# Design review: a minibinder against UPF0102 protein DCF89_09415

The target is the UPF0102 protein DCF89_09415 from Flavobacteriales; the sequence used may be one domain of it.

Target sequence: MTRKSAHIAIGRKGEIIALEHLRRQGHEILTTNWRHGKGELDIVSTMDQFIIITEVKTRSDSKYGEPHEDVDNRKQELLEETAEAYVNENCIDLELRFDIISITLQPQLLIDHIEDAF

Starting minibinder, the first template: SKLSFIAFYAIANAALKKVKTEKELIELVLEIYKLILDQGYDQERAFLMTAAIFIDEIVKYGLADEIDDILEEYYEKYKKENQ

Computed backbone of the complex, before any changes:
């Protein structure tokens, strides 16, 4: 490994948890943190003839309320545009699906995966 | 079948409640790393899963620059013992 794993984990704990969850569910991970213009795609994966764009939201403790959840209309439009750029650049002819993974770390690990969220 | 990341996370967090020293933390980190390797995960995934589980404690004890070397040294011993 050319990059030290502890330094990667410091900045990416929630993303790592989401990636392992998606892999266990059968997703093939294509890329992470893909940027185009002003947009960024957290996780891009494929499963069941879809290209799946997953937004990851992380909350350190449940006592601070639930990790929300909603992606407002401006964010949705930007994600849709960014995802279209991704599939066009990679010549992919699969249907897009947008998921949300909400992660709560304390008092115990909870993963809430909302498929086809918008 | 393999245990999942969530199972390792739960086991580690229960044990962390008893950890009081840096030595005890390193011992627990290596125990969980070994458990993950014993399930058949490759070195890179086992490293990353272990780091993700313990990163808050690794930072708290000032081990971020050292822990990758500790895990790499352990892995070399693990390979010899499991050939």
């Amino acid at each position: 490994m050319t990059r030290k794993s502890a330094h990667i984990a410091i900045g990416r704990k929630g993303e790592i948890i989401a990636l392992e969850h998606l892999r266990r569910q059968g997703h093939e991970i294509l890329t992470t943190n893909w940027r185009h213009g002003k947009g960024e795609l957290d996780i891009v994966s494929t499963m069941d003839q879809f290209i799946i764009i997953t937004e990851v939201k992380t909350r350190s403790d449940s006592k601070y309320g639930e990790p929300h959840e909603d992606v407002d209309n401006r964010k949705q439009e930007l994600l849709e545009e960014t995802a279209e750029a991704y599939v066009n650049e990679n010549c992919i002819d699969l249907e897009l699906r947008f998921d949300i993974i909400s992660i709560t770390l304390q008092p115990q690990l909870l993963i809430d995966h909302i498929e086809d969220a918008f | 079948s393999k245990l999942s990341f969530i199972a390792f996370y739960a086991i580690a967090n229960a044990a962390l409640k008893k950890v009081k020293t840096e030595k005890e933390l390193i011992e627990l980190v290596l125990e969980i790393y070994k458990l993950i390797l014993d399930q058949g995960y490759d070195q890179e995934r086992a490293f990353l899963m272990t780091a993700a589980i313990f990163i808050d404690e690794i930072v708290k004890y000032g081990l971020a620059d050292e822990i990758d070397d500790i895990l790499e040294e352990y892995y070399e011993k693990y390979k010899k013992e499991n050939q």

Every structure and every outcome described here was computed; nothing was measured in an assay, so whether any of these designs really binds is unknown.

## Asp65Asn

Asp65 sat in the loop before the binder's last helix. The model could not settle on how the template docked, so its contacts could not be named. The mutation removed a negative charge while keeping a similar size and shape.

The change was predicted to be tolerated, with affinity about level with the template's, which stayed as it was. Asn65 made only a slight contact with target His7. That probably added too little to matter.

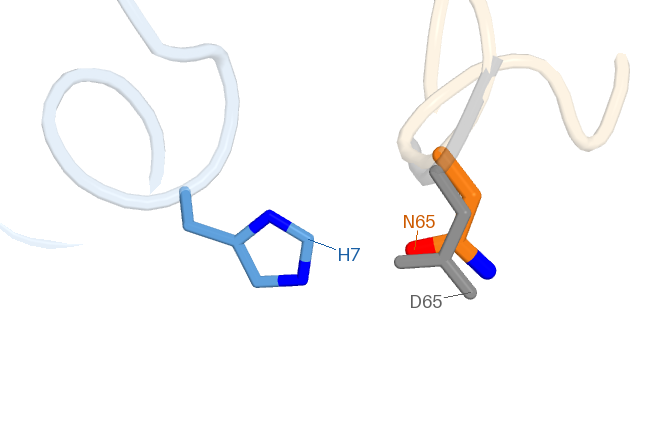
Close-up of Asp65Asn, with the old side chain in gray, the new one in orange and target residue His7 in blue. Dashes in these pictures mark polar contacts in a single prediction; some don't hold up in repeat predictions, and the text doesn't count them.

## Phe47Tyr, Ile55Tyr and Asp68Trp

Phe47 and Ile55 lay on helix 3 and Asp68 on helix 4. With the template's docking still unsettled, their partners were unknown. Two mutations added a hydroxyl-bearing ring, and the third exchanged a small acid for a large aromatic.

This variant was expected to be a weaker binder, and the template was kept. No reliable pose emerged, so the contacts don't explain the drop. The added bulk at 55 and 68 may have fitted poorly, but the three effects cannot be separated.

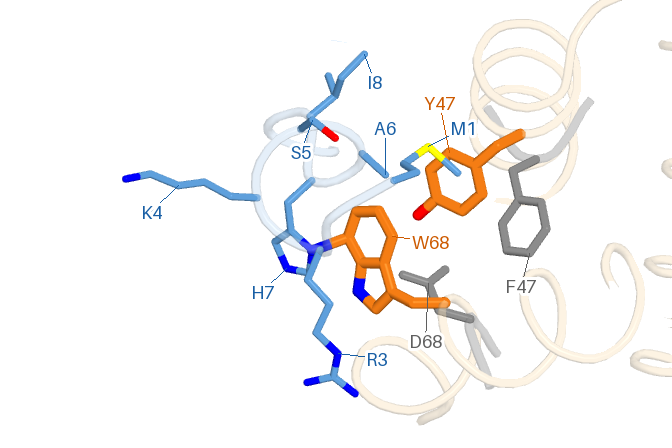
Close-up of Phe47Tyr and Asp68Trp, with target residues Met1, Arg3, Lys4, Ser5, Ala6, His7 and Ile8.

## Leu48Ile, Ala51Val and Ala52Leu

All three positions were on helix 3, and none had contacts that could be assigned. The side chains stayed nonpolar: Leu48Ile changed shape, while Ala51Val and Ala52Leu added bulk.

By the model, the variant was less likely to bind, so none of the three was carried forward. Its docking was again uncertain. Since greasiness was preserved throughout, size or shape seems the likelier problem, though which position was at fault remained open.

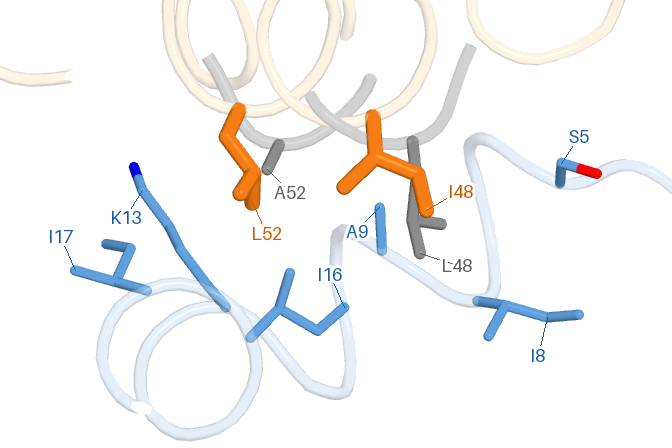
Close-up of Leu48Ile and Ala52Leu, with target residues Ser5, Ile8, Ala9, Lys13, Ile16 and Ile17.

## Phe5Asp, Val59Ser and Asp69Lys

Phe5 was on helix 1, Val59 on helix 3 and Asp69 on helix 4, all without a dependable picture of what they touched. Two nonpolar residues became polar, one of them charged, and an acid became a base.

Predicted affinity was lower, and the template did not change. The new side chains had no assignable contacts either. Losing two nonpolar side chains may have cost hydrophobic packing, but the charge reversal at 69 came along with them.

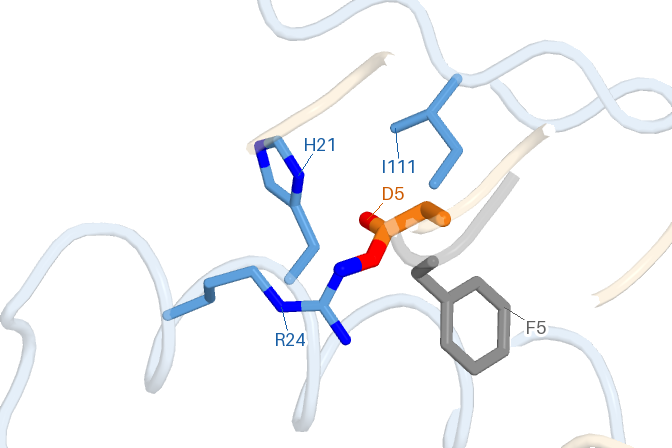
Close-up of Phe5Asp, the old binder laid onto the new pose, with target residues His21, Arg24 and Ile111.

## Arg45Asn, Ala51Ser and Ile55Leu

These mutations were spread along helix 3, where the template's contacts were still undefined. Arg45Asn removed a positive charge, Ala51Ser added a hydroxyl, and Ile55Leu kept the size but altered the branching.

The combination was predicted to be damaging and was dropped. Without a trustworthy pose, no contact accounts for it. The lost charge at 45 was the largest chemical change, which makes it a suspect and no more.

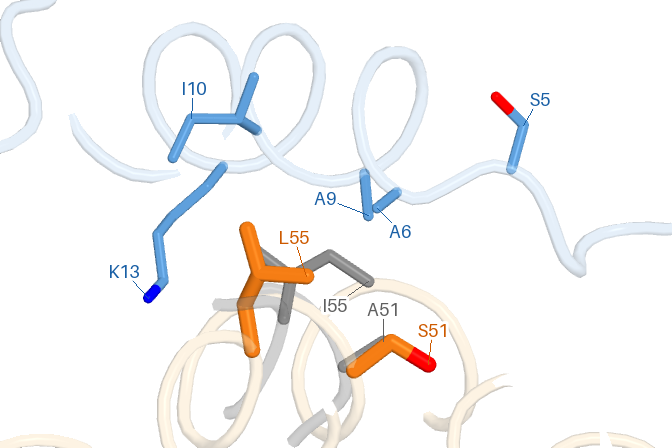
Close-up of Ala51Ser and Ile55Leu, with target residues Ser5, Ala6, Ala9, Ile10 and Lys13.

## Leu48Gln

Leu48, in helix 3, was tested alone this time. Its surroundings in the complex were unknown, and the mutation put a polar amide in place of a nonpolar side chain.

The variant was expected to be a weaker binder than the template, which remained in place. Gln48 had no contact that could be named. A likely reason is that a polar group suited a nonpolar setting badly, whether that setting was the target or the binder's own core.

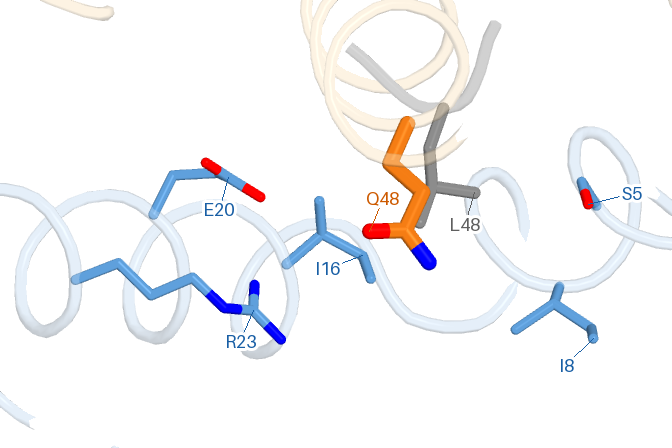
Close-up of Leu48Gln, with target residues Ser5, Ile8, Ile16, Glu20 and Arg23.

## Phe5Trp

Phe5 on helix 1 still had no assigned partner. Here it kept its aromatic character but became larger, and nothing else changed.

The model predicted that this would destabilize the complex, so Phe5 stayed. Trp5 could not be placed with confidence. Because aromaticity was retained, the extra size is the plausible culprit.

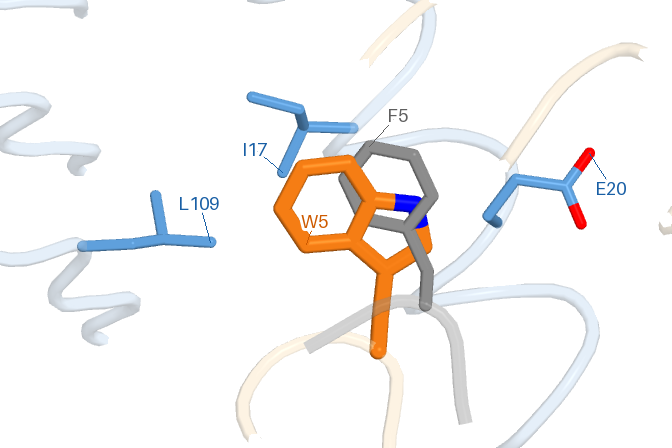
Close-up of Phe5Trp, with target residues Ile17, Glu20 and Leu109.

## Ala52His

Ala52 lay in the middle of helix 3, its contacts unresolved. The mutation replaced a tiny methyl side chain with a polar ring.

Predicted affinity was lower, and Ala52 was retained. The contacts of His52 were equally unclear. Both its size and its polarity could have counted against it, and this variant alone cannot tell them apart.

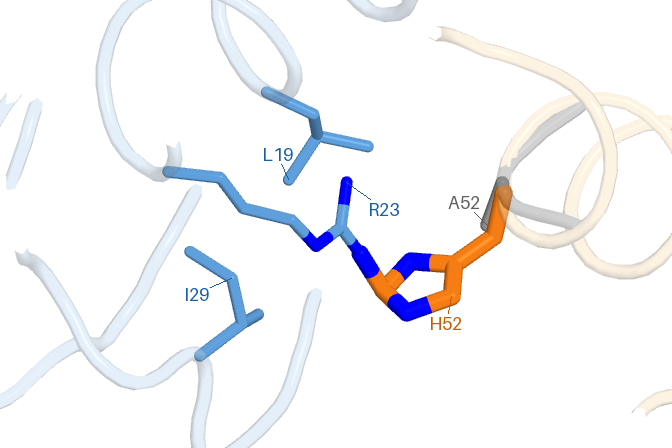
Close-up of Ala52His, the old binder laid onto the new pose, with target residues Leu19, Arg23 and Ile29.

## Ala52Ile

The same alanine, with its neighbors still undefined, was now changed to a branched nonpolar residue, adding bulk without polarity.

This too was predicted to be damaging, and the template was unchanged. No steady contacts appeared for Ile52. Polarity could not be blamed here, so limited room around position 52 is a reasonable inference.

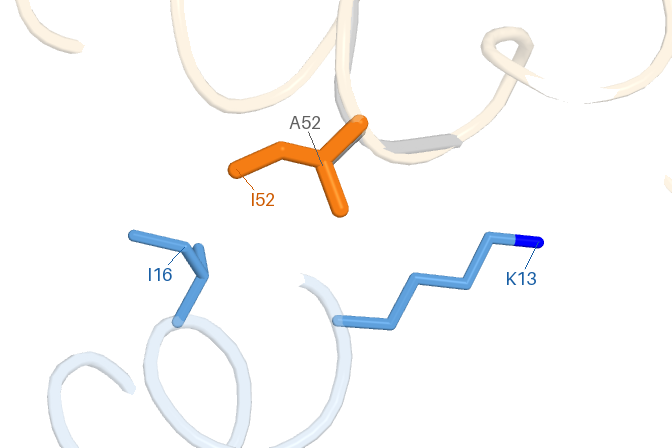
Close-up of Ala52Ile, the old binder laid onto the new pose, with target residues Lys13 and Ile16.

## Ala52Arg

A third single mutation at position 52 brought in a long, positively charged side chain, again in place of an alanine whose contacts were not known.

By the model, the variant was less likely to bind, and Ala52 stayed once more. Arg52 had no dependable partner on the target. Its length fits the idea that space was tight, and its charge may have added to the cost.

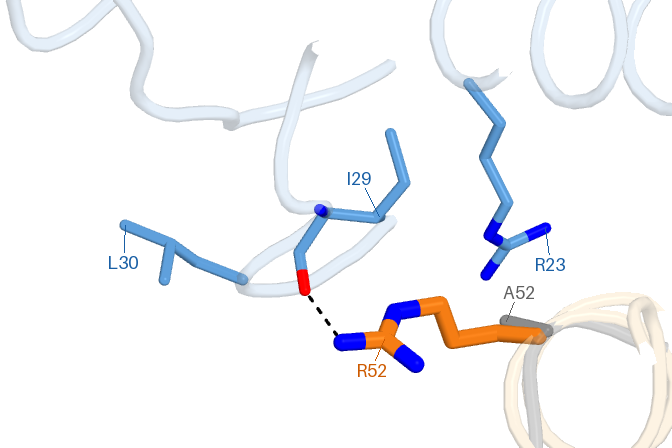
Close-up of Ala52Arg, the old binder laid onto the new pose, with target residues Arg23, Ile29 and Leu30.

## Ile53Glu

Ile53 was the next residue along helix 3, also without an assigned contact. The mutation exchanged a nonpolar side chain for a negatively charged one.

The outcome was a weaker predicted binder, and the mutation was not kept. Glu53 formed no contact that could be relied on. Placing a charge where a nonpolar residue had been may have disturbed the binder's own packing.

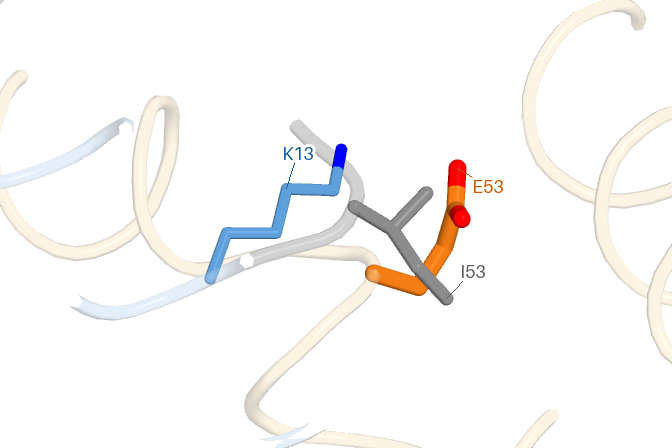
Close-up of Ile53Glu, with target residue Lys13.

## Ala64Ile

Ala64 was in the loop between helices 3 and 4, beside Asp65. What it touched could not be said, because the template's docking was still unsettled. The mutation enlarged a small nonpolar side chain.

The variant was expected to be a far stronger binder, and it became the new template. The complex now had a confident pose, with Ile64 resting against target Ala6, His7 and Ile10. The larger nonpolar surface probably suited this patch better than alanine's single methyl group.

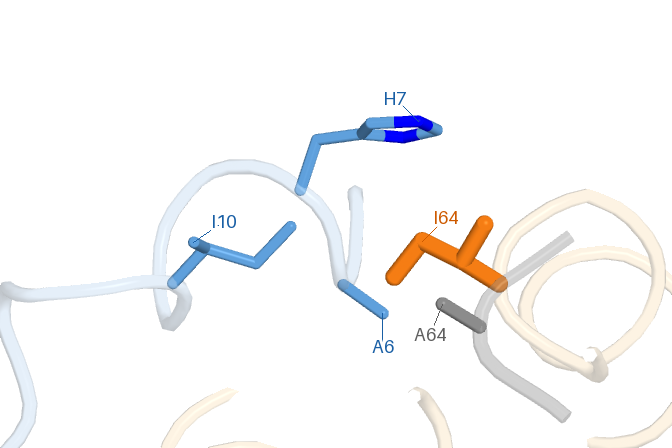
Close-up of Ala64Ile, with target residues Ala6, His7 and Ile10.

## Arg45Gln

With Ile64 in place, contacts could be read. Arg45 on helix 3 formed a salt bridge with target Glu20 and lay against target Arg23, whose like charge was close by. Gln45 kept some length and polarity but lost the charge.

Predicted affinity was far lower, and Arg45 was kept. The confident pose disappeared, leaving Gln45 without assignable contacts. Loss of the charge pairing with Glu20 is the likeliest reason.

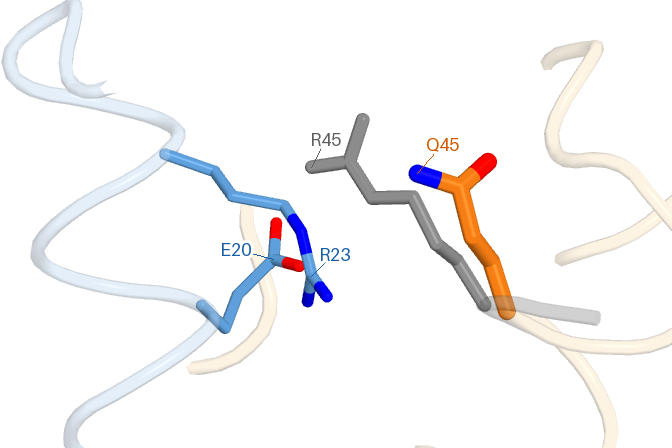
Close-up of Arg45Gln, with target residues Glu20 and Arg23.

## Leu3Asn and Arg45His

Leu3, in the loop ahead of helix 1, lightly touched target Arg24. Arg45 still had its salt bridge with Glu20 and its contact with Arg23. One mutation made position 3 polar; the other put a ring at 45.

The pair was predicted to destabilize the complex strongly, and neither mutation was carried forward. Asn3 kept the same light touch on Arg24. His45 stayed against Arg23 and hydrogen-bonded to it, but the Glu20 salt bridge was gone, which may explain much of the loss.

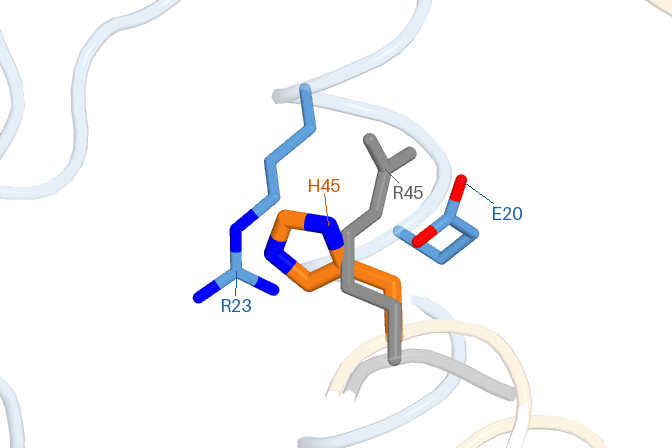
Close-up of Arg45His, with target residues Glu20 and Arg23.

## Arg45Ser, Met49Leu and Ala51Met

All three mutations were on helix 3. Arg45 held the contacts already described, Met49 lay against target Glu20, and Ala51 against target Ala6. Position 45 became small and uncharged, 49 stayed nonpolar, and 51 gained a long nonpolar side chain.

The variant was expected to be a stronger binder, and all three mutations joined the template. Ser45 hydrogen-bonded to Glu20, while Leu49 and Met51 kept their predecessors' partners. Elsewhere, Tyr9 gained contact with Leu105, Tyr41 with Arg24 and Ala52 with Ile17; Lys2, Ser4 and Ile6 each lost one. The fuller nonpolar side chain at 51 may have helped, but the credit cannot be divided.

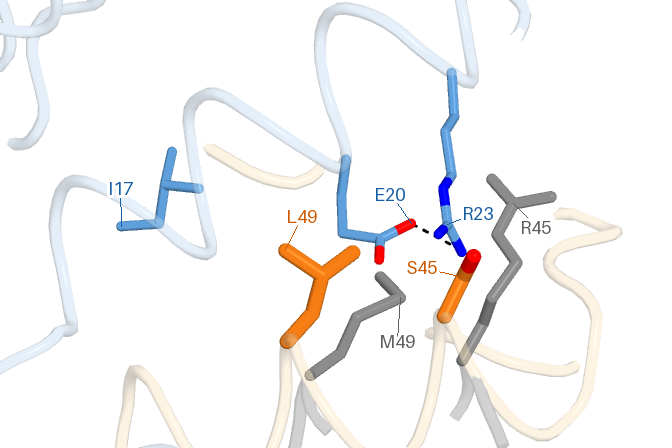
Close-up of Arg45Ser and Met49Leu, with target residues Ile17, Glu20 and Arg23.

## Phe8Ile and Asn13Gln

Both positions were on helix 1. Phe8 had no steady contact with the target, and Asn13 only grazed target Gln106. Phe8Ile traded an aromatic for a smaller nonpolar residue, and Asn13Gln lengthened an amide side chain.

This variant was more likely to bind, by the model, and both mutations were kept. Gln13 now hydrogen-bonded to Gln106, plausibly because of its extra length. Ile8 still had no steady target contact, so any contribution from it is unexplained.

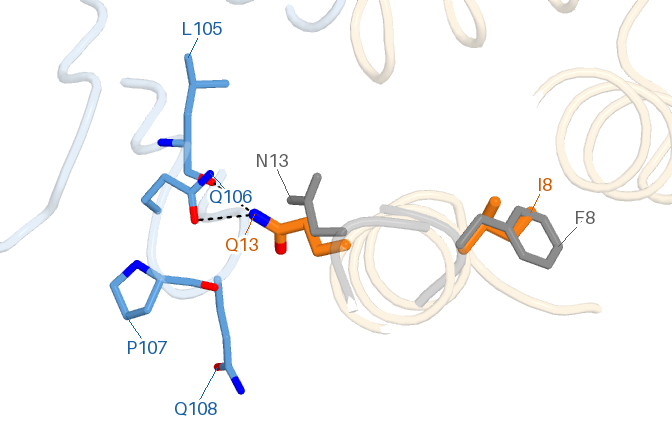
Close-up of Phe8Ile and Asn13Gln, with target residues Leu105, Gln106, Pro107 and Gln108.

## The final design

The last template was the best design overall, and was predicted to be a far stronger binder than the starting one. It carried Phe8Ile, Asn13Gln, Arg45Ser, Met49Leu, Ala51Met and Ala64Ile.

Final sequence: SKLSFIAIYAIAQAALKKVKTEKELIELVLEIYKLILDQGYDQESAFLLTMAIFIDEIVKYGLIDEIDDILEEYYEKYKKENQ

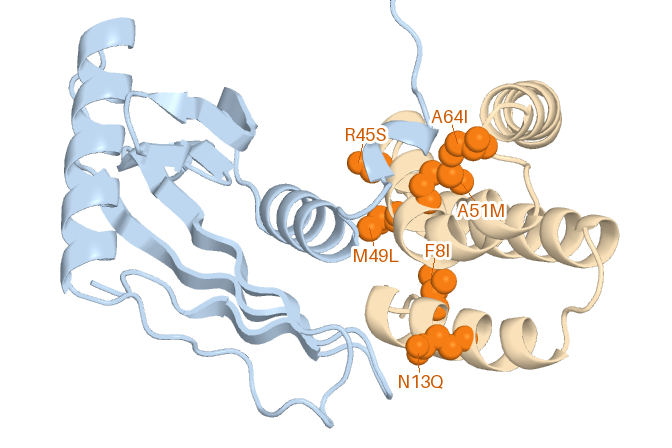
The whole final complex, with the target in pale blue, the binder in pale orange, and side chains that differ from the start as orange spheres.

## What this target wants from a binder

The predictions favored a nonpolar face on helices 1 and 3, framed by a few polar contacts. In the final model, Phe5, Ile6 and Tyr9 met target Leu109, with Phe5 also reaching Ile17 and Tyr9 also reaching Leu105. Ala52 met Ile16 and Ile17, while Met51, Ile55 and Ile64 gathered around Ala6. The clearest single lesson was at 64, where a larger nonpolar side chain was strongly favored over alanine.

Bulk was not welcome everywhere. Every larger residue tried at 52 came out worse, three of them alone, so a small side chain looks best there. At 5, phenylalanine was favored over tryptophan. Polar or charged replacements for Leu48 and Ile53 are best avoided, although neither residue touched the target in the final model.

Around the edge, Asp42 paired with target Arg23 and Asp56 with Lys13, so acids suit those positions. Asp68 hydrogen-bonded to the backbone of Ala6, and its one replacement, tryptophan, came in a weaker group. Position 45 needs care: glutamine alone was strongly disfavored, as was histidine alongside Leu3Asn, yet serine was accepted together with Met49Leu and Ala51Met. A polar link to Glu20 seems useful there, but serine on its own was never tested. At 13, a glutamine able to reach Gln106 is a sensible choice, with the doubt that it arrived together with Phe8Ile.